Antibody substitutions against a Salmonella regulator

An arginine stands out at the binding site of this target, a regulator protein from Salmonella. Set in a helix near several hydrophobic residues, it offers both a long stem for packing and a charged tip for hydrogen bonding. The binder is an antibody Fv. Every structure and every change in binding described here comes from computation, not measurement.

Target sequence: MGESIITNIISIIRERQSADNAPVKIRDIADAAGLSIYQVRSYLEQLRAVGVLEKVNAGKGAPGLWRLL

Starting design: VH: QVQLQQSGPRLVRPSQTLSLTCAISGDSITKTNVLWSWIRQSPSRGLEWLGRTYTGLPRSNYYAVSVKSRITVNPDTSRNQFTLQLNSVTPEDTALYYCARMLSPATPEFAIDYWGQGTLVTVSS VL: QSALTQPASVSGSPGQSITISCTGTSSDVGNFLFVSWYQQHPDKAPKVLLYDASKRASGVSSRFSGSKSGNTASLTISGLQAEDQADYHCSSITLAPGYVFGGGTKLTVL

Here is the predicted structure of the unmutated complex.
Amino acid sequence: MGESIITNIISIIRERQSADNAPVKIRDIADAAGLSIYQVRSYLEQLRAVGVLEKVNAGKGAPGLWRLL
Amino acid sequence: QVQLQQSGPRLVRPSQTLSLTCAISGDSITKTNVLWSWIRQSPSRGLEWLGRTYTGLPRSNYYAVSVKSRITVNPDTSRNQFTLQLNSVTPEDTALYYCARMLSPATPEFAIDYWGQGTLVTVSS
Amino acid sequence: QSALTQPASVSGSPGQSITISCTGTSSDVGNFLFVSWYQQHPDKAPKVLLYDASKRASGVSSRFSGSKSGNTASLTISGLQAEDQADYHCSSITLAPGYVFGGGTKLTVL
């Protein structure tokens, strides 16, 4: 029985955020999850819409950074 | 240990602002991985989570869709407390209001682990 | 009414086991996240029993257990005691409308 994709994504972010005490790049999440950036962004936006995640922008054009609250 | 002590008026007239305060003892409002929340309970709607404040970086607030146009939750770090303001109340806002400590999804223990004593607020003319 | 469906009431006799269900909506690939259970005695604030569907909070008796399959979570109380008579609430994060509670279940111990 596999974990849900969303549960796996949350685990990846939690682990990296704990290790680095810093927001996590979407590319790092995608690589760890074995998913495309487009797939991951869709899940991250859904989680942000319900207040689980925040997007931390480093500026216009910078890659998206994400943090579990 | 951790205690959440609520205060505020128990009777509010329609169209006014409901304001409640939650004072925290045994913990700090700046504790990491905590979402300081307000919840209400009524016979018709049961428990409703209303919103929370996150005092970390970046600071953020998040409110339930049903009330987000009328609600504000503000931390007051100097007094170790947080407040609820709910504008333009109607009798439908009559409920038992709780403040609460919600451990964040950043921890495996995500849940509401401490609740205030509850404040029954009646909205009536 | 509530985005999470619970039976309105359940009853059992001392010593029996009972199960309370909590069903989320959906086709959303099982995105019924972070299920928690709360016990509420009359005139008291709720108290957390379980988090993450099945893990007991500190100090909670092993008579309380939980499981989740698809969009349904279950709270089981074994060895039912008179003091278990209370309201029981589930909660979850759903993808719409977010953090929600079930409608609550009144447990009567006969």
């Amino acid at each position: 029985m596999g974990e849900s994709i969303i549960t796996n994504i949350i685990s990846i972010i939690r682990e990296r955020q704990s290790a680095d005490n810093a927001p996590v790049k979407i590319r790092d999440i995608a690589d760890a999850a074995g998913l495309s950036i487009y797939q991951v962004r869709s899940y991250l936006e859904q989680l942000r819409a319900v207040g689980v995640l925040e997007k931390v922008n480093a500026g216009k054009g910078a890659p998206g950074l994400w943090r579990l609250l | 240990q951790v205690q959440l002590q609520q205060s505020g008026p128990r009777l509010v007239r329609p169209s006014q602002t409901l304001s409640l305060t939650c004072a925290i003892s045994g913990d700090s409002i700046t504790k990491t991985n905590v979402l300081w929340s307000w919840i209400r309970q009524s016979p018709s709607r049961g428990l409703e989570w209303l919103g929370r404040t996150y005092t970390g970086l970046p600071r953020s607030n998040y409110y339930a869709v049903s009330v987000k146009s009328r609600i504000t939750v503000n931390p007051d770090t100097s007094r170790n407390q947080f407040t609820l303001q709910l504008n333009s109340v109607t009798p439908e806002d009559t409920a038992l209001y709780y403040c609460a400590r919600m451990l964040s999804p950043a921890t495996p223990e995500f849940a509401i682990d401490y609740w205030g004593q509850g404040t029954l607020v009646t909205v009536s003319s | 009414q509530s985005a999470l469906t619970q039976p309105a009431s359940v009853s059992g006799s001392p010593g029996q086991s009972i199960t309370i269900s909590c069903t989320g909506t959906s086709s959303d690939v099982g995105n019924f996240l972070f299920v928690s259970w709360y016990q509420q005695h009359p005139d008291k604030a709720p108290k957390v029993l379980l988090y993450d569907a099945s893990k007991r909070a500190s100090g909670v008796s092993s008579r309380f257990s939980g499981s989740k399959s698809g969009n349904t979570a279950s709270l089981t109380i074994s060895g039912l005691q008179a003091e278990d008579q209370a309201d029981y609430h589930c909660s979850s994060i759903t993808l719409a409308p977010g953090y929600v509670f079930g409608g609550g279940t009144k447990l009567t111990v006969l």

Antibody residues are marked HC (heavy chain) or LC (light chain) and numbered sequentially along each chain; unmarked residues belong to the target, such as that arginine, R14. Each trial makes one substitution in the reference, the best design so far, beginning with the starting design.

Trial 1. What does LC L95→G do in CDR-L3?

Prediction: The variant is inferior by the score. Leucine rests against target Q46, whereas with glycine the antibody cannot be placed reliably. Removing the side chain probably costs packing and may also loosen the loop.

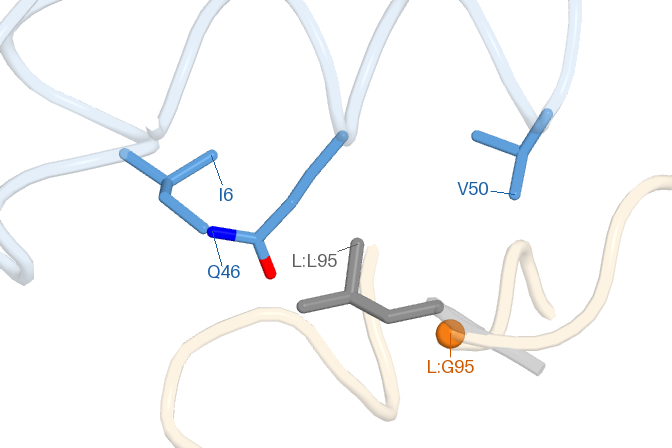
LC L95→G, overlaid on the reference pose, with the old residue gray, the new one orange and target I6, Q46 and V50 blue. Throughout, dashed lines are the polar contacts of just the one model drawn; the text follows the consensus of the predictions, so the two can differ.

Trial 2. How does HC P105→S fare in CDR-H3?

Prediction: By the score, serine is inferior. Proline lies against target V52 while its backbone hydrogen-bonds to R14. The variant has no dependable pose, which suggests that the ring helps hold the loop in shape for both contacts.

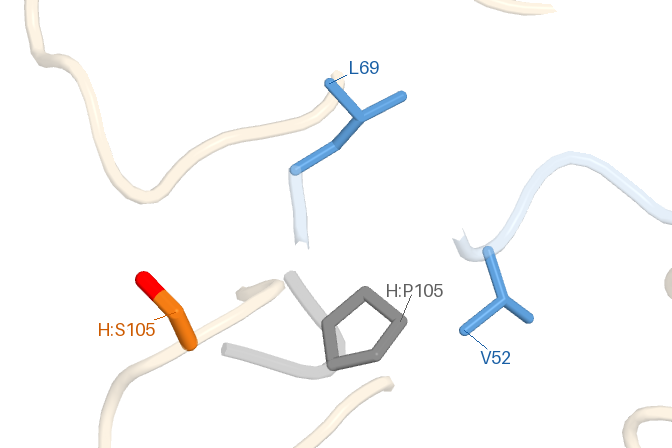
HC P105→S, overlaid on the reference pose, near target V52 and L69.

Trial 3. What follows from HC P58→S in CDR-H2?

Prediction: This design is superior by the score and becomes the reference. Proline's packing against target V56 gives way to a hydrogen bond from serine to E54, on a strand. Next door, HC L57 gains contact with N21 and R67. A hydroxyl suits a carboxylate, and a freer backbone may let the neighbouring leucine settle.

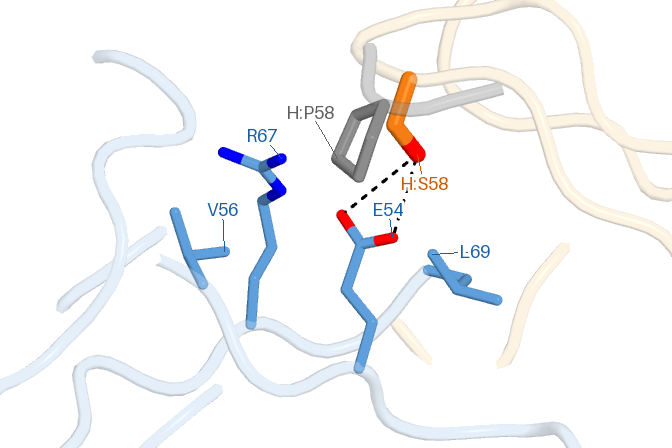
HC P58→S with target E54, V56, R67 and L69.

Trial 4. How does HC A106→I, in CDR-H3, compare with the reference?

Prediction: It is inferior by the score. Isoleucine meets target L68 as alanine does, but the pose shifts. HC L57 leaves N21, and hydrogen bonds are lost between HC Y62 and the A49 backbone and between the HC P105 backbone and R14. The branched side chain seems too bulky to fit without displacing the antibody.

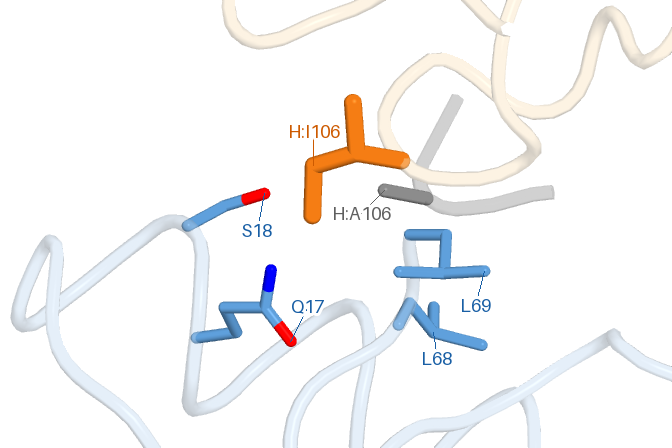
HC A106→I with target Q17, S18, L68 and L69.

Trial 5. What is the effect of HC P105→D in CDR-H3?

Prediction: Aspartate is far inferior by the score. Proline's contacts with target V52 and R14 give way to an uncertain pose. An acid might seem a natural partner for arginine, but here it probably puts charge against hydrophobic V52 while removing the ring's restraint.

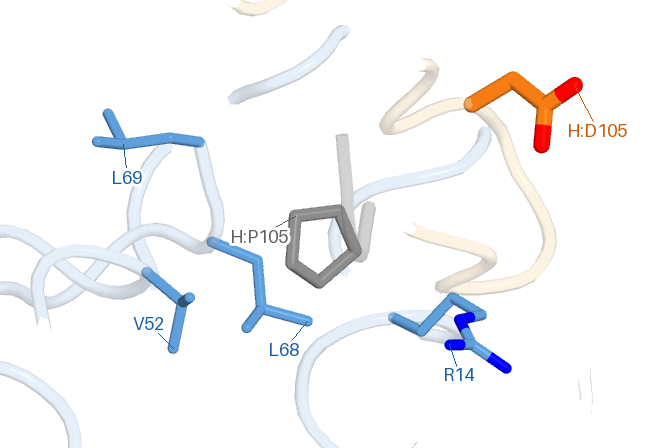
HC P105→D, overlaid on the reference pose, near target R14, V52, L68 and L69.

Trial 6. What happens with LC I93→N in CDR-L3?

Prediction: The result is far inferior by the score. In the reference, isoleucine only grazes target V50 and V52, yet asparagine leaves no trustworthy pose. A polar amide would likely give up water beside these valines without finding a hydrogen-bond partner in return.

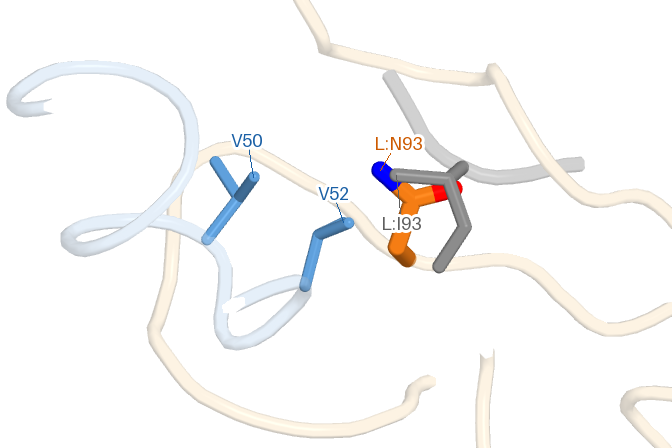
LC I93→N with target V50 and V52.

Trial 7. Where does LC V29→P, in CDR-L1, leave the design?

Prediction: The two designs are about level by the score, so valine stays. A faint contact with target I6 is exchanged for a faint one with S4. Neither side chain appears to contribute much at this edge of the site.

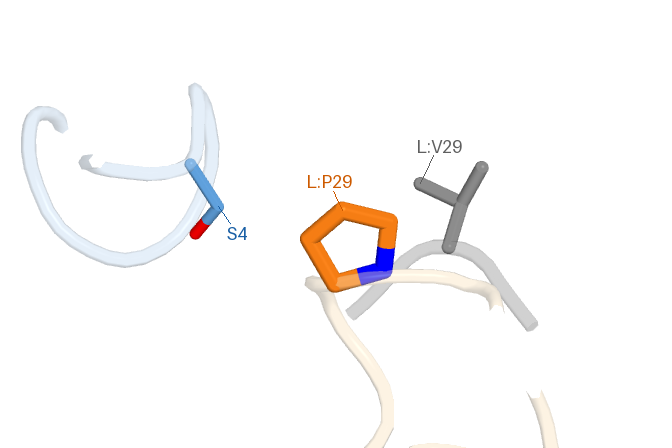
LC V29→P near target S4, with the old binder overlaid on the new pose.

Trial 8. What does LC G30→Y do in the same loop?

Prediction: The score is essentially unchanged, and the reference stands. Glycine brushes target I6, and tyrosine merely brushes E3. The large ring apparently finds little surface to cover and little to collide with.

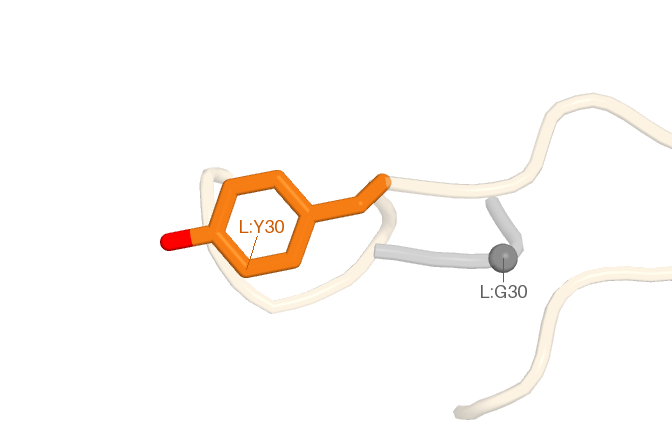
LC G30→Y, with the old binder overlaid on the new pose and no target residue near enough to draw.

Trial 9. How does HC S58→R fare in CDR-H2?

Prediction: Arginine is inferior by the score. It replaces serine's hydrogen bond to target E54 with packing and a salt bridge to the same residue, but HC L57 loses N21. The charge pair may not repay the cost of confining a long, flexible side chain and disturbing its neighbour.

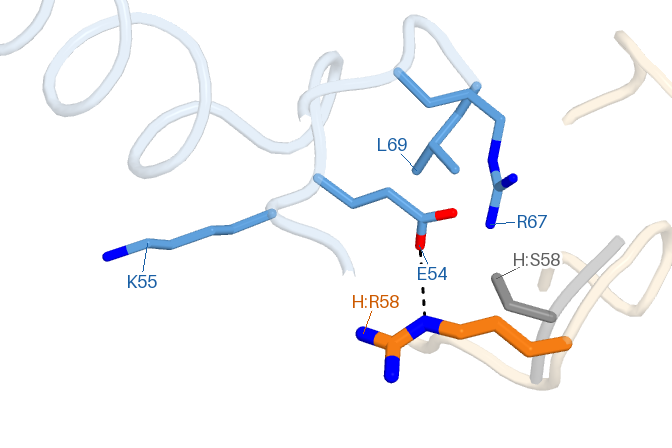
HC S58→R with target E54, K55, R67 and L69.

Trial 10. What comes of HC S58→G?

Prediction: By the score, this variant is inferior. Glycine makes no lasting target contact, so the hydrogen bond to E54 disappears, and HC L57 again parts from N21. Small size alone seems insufficient, which points to a role for serine's hydroxyl.

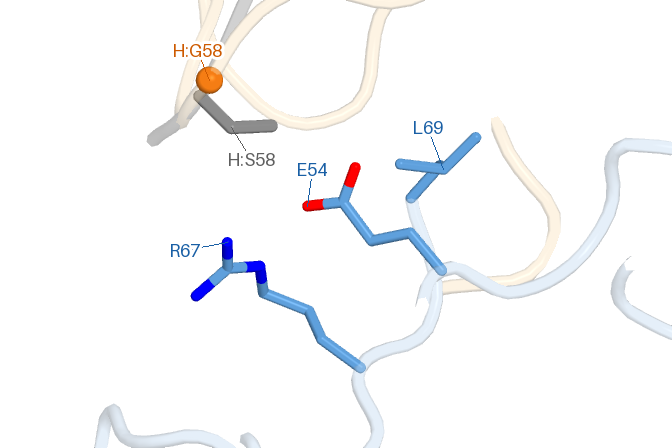
HC S58→G with target E54, R67 and L69.

Trial 11. What is the effect of HC T107→P in CDR-H3?

Prediction: The substitution leaves the design inferior by the score. Threonine skims target R14 and proline skims R14 and L69, but the whole pose moves. HC R52 switches its hydrogen bond from the backbone of G51 to that of R48, while HC L35 gains packing on G51 and HC Y54 on E54. HC L57 loses N21, and HC Y62 loses its bond to the A49 backbone. Proline probably reshapes the loop, and the new contacts do not appear to compensate.

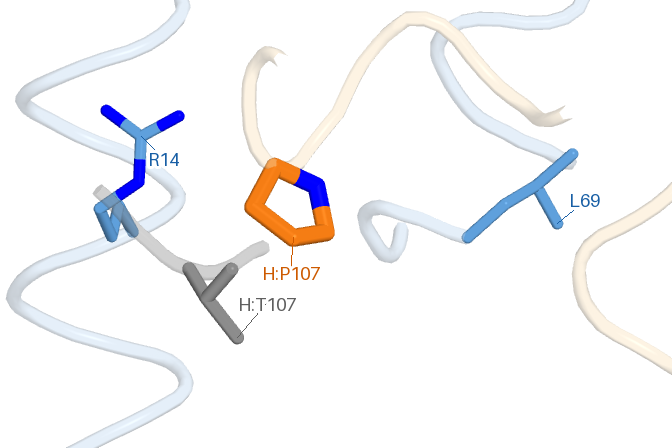
HC T107→P with target R14 and L69.

Trial 12. How does HC P105→E, in CDR-H3, compare?

Prediction: Glutamate is far inferior by the score. Where proline engages target V52 and R14, the variant finds no reliable arrangement. Both acids suffer a larger setback than serine did, suggesting that negative charge adds to the cost of losing the ring.

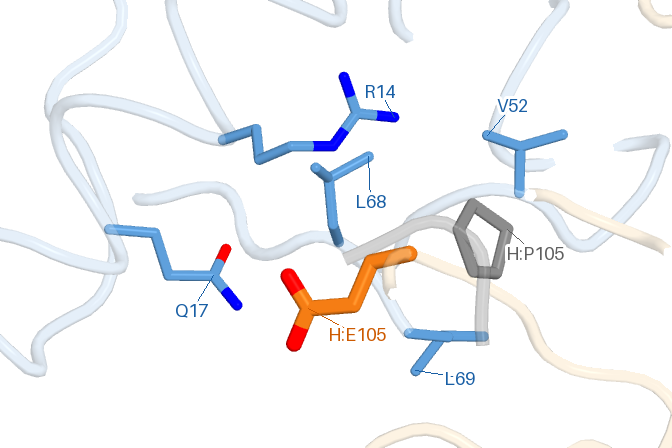
HC P105→E with target R14, Q17, V52, L68 and L69.

Trial 13. What happens with HC S58→M in CDR-H2?

Prediction: It comes out inferior by the score. Methionine trades serine's hydrogen bond for glancing contacts with target E54, K55 and V56. LC L33 picks up E3, but HC L57 loses N21. A nonpolar chain is probably a poor replacement for a hydroxyl beside E54.

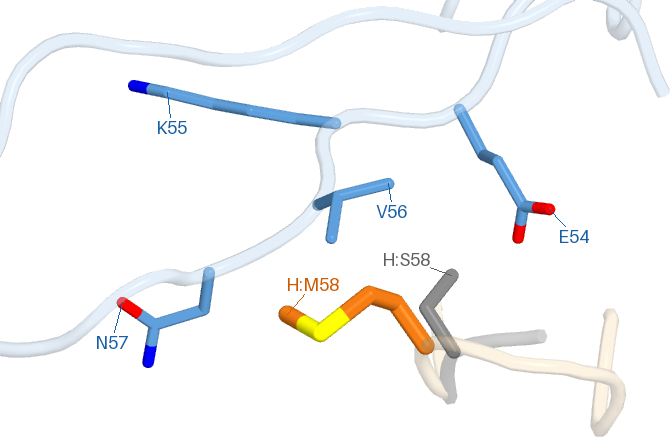
HC S58→M near target E54, K55, V56 and N57, with the old binder overlaid on the new pose.

Trial 14. What does HC S58→L do?

Prediction: By the score, leucine is far inferior. Its side chain cannot reproduce serine's hydrogen bond to target E54, and the pose becomes uncertain. Being branched, it may have more trouble than methionine bending out of the way.

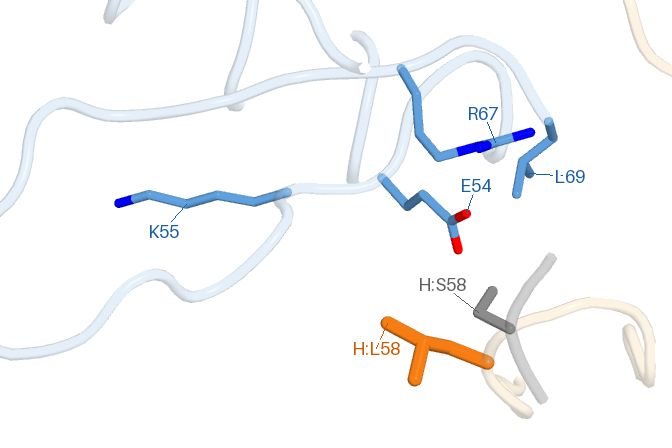
HC S58→L with target E54, K55, R67 and L69.

Trial 15. How does HC S58→W fare?

Prediction: The tryptophan design is far inferior by the score. Serine's link to target E54 gives way to a complex that cannot be modelled with confidence. The broad, rigid ring plausibly crowds a spot suited to a short polar group.

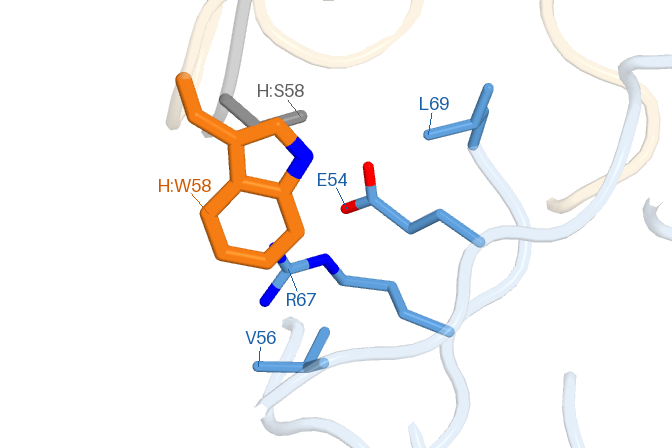
HC S58→W, overlaid on the reference pose, near target E54, V56, R67 and L69.

Trial 16. What follows from LC F34→L in CDR-L1?

Prediction: Leucine is superior by the score and joins HC S58 in the reference. Phenylalanine sits against target I10, whereas leucine only lightly touches I10 and R14. The contacts do not explain the improvement.

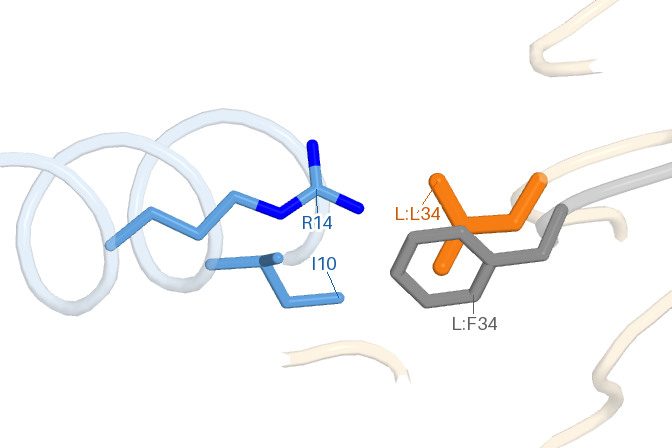
LC F34→L with target I10 and R14.

Trial 17. What is the effect of LC I93→L in CDR-L3?

Prediction: The variant is superior by the score and is carried forward. Isoleucine's marginal contact with target V50 and V52 becomes firm packing of leucine against V52, and LC L95 gains L47. Leucine is the same size but branches farther from the backbone, which seems to fit this hydrophobic patch better.

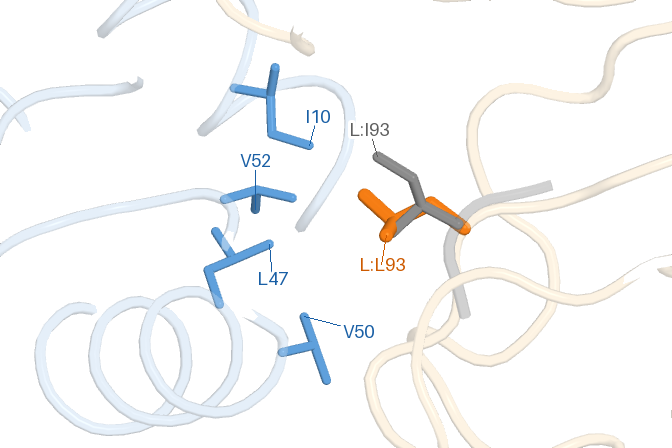
LC I93→L with target I10, L47, V50 and V52.

Trial 18. How does HC L57→Y, in CDR-H2, compare?

Prediction: It is comparable by the score, so leucine is kept. Leucine lies against both target N21 and R67, and tyrosine against R67 alone. An aromatic ring beside arginine may make up for the missing contact.

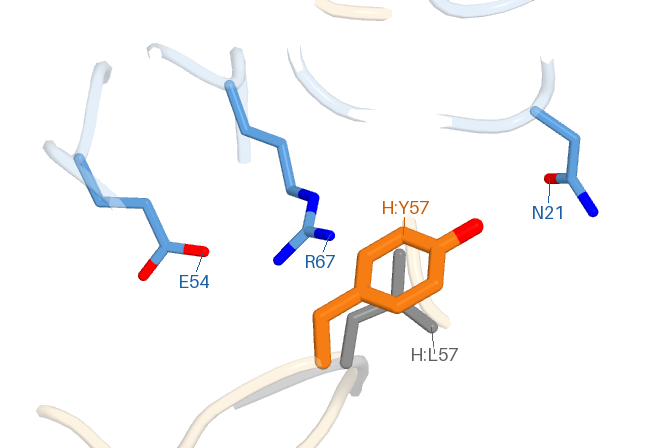
HC L57→Y with target N21, E54 and R67.

The best design overall is the one from trial 17, combining HC P58→S, LC F34→L and LC I93→L. It is far superior to the starting design by the score, and its interface is modelled with confidence.

Final design: VH: QVQLQQSGPRLVRPSQTLSLTCAISGDSITKTNVLWSWIRQSPSRGLEWLGRTYTGLSRSNYYAVSVKSRITVNPDTSRNQFTLQLNSVTPEDTALYYCARMLSPATPEFAIDYWGQGTLVTVSS VL: QSALTQPASVSGSPGQSITISCTGTSSDVGNFLLVSWYQQHPDKAPKVLLYDASKRASGVSSRFSGSKSGNTASLTISGLQAEDQADYHCSSLTLAPGYVFGGGTKLTVL

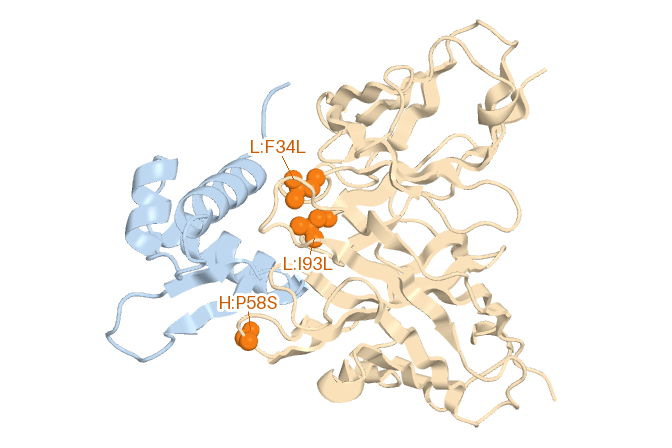
The final complex, with the target pale blue, the binder pale orange and the side chains that differ from the start as orange spheres.

Against this target, the predictions favor aliphatic side chains on the hydrophobic patch: leucine at LC 93 against V52, and leucine at LC 95 against I6, Q46 and L47. They also prefer leucine to phenylalanine at LC 34. In CDR-H3 they favor proline at HC 105, which covers V52, and a small alanine at HC 106 beside L68. In that arrangement, R14 hydrogen-bonds to the backbones of HC P105 and HC T107 and rests against HC P108.

Along the strands, the predictions favor a short hydrogen-bonding serine at HC 58 facing E54, with leucine or tyrosine at HC 57 against R67. HC R52 and HC Y62 bond to the target backbone at G51 and A49, and HC L35 and HC Y54 cover L69, although no trial varies these positions.

The predictions disfavor serine and especially acids at HC 105, a polar amide at LC 93, glycine at LC 95 or HC 58, added bulk at HC 58 or HC 106, and proline at HC 107. A new contact, even a salt bridge, is best judged alongside what the rest of the interface loses.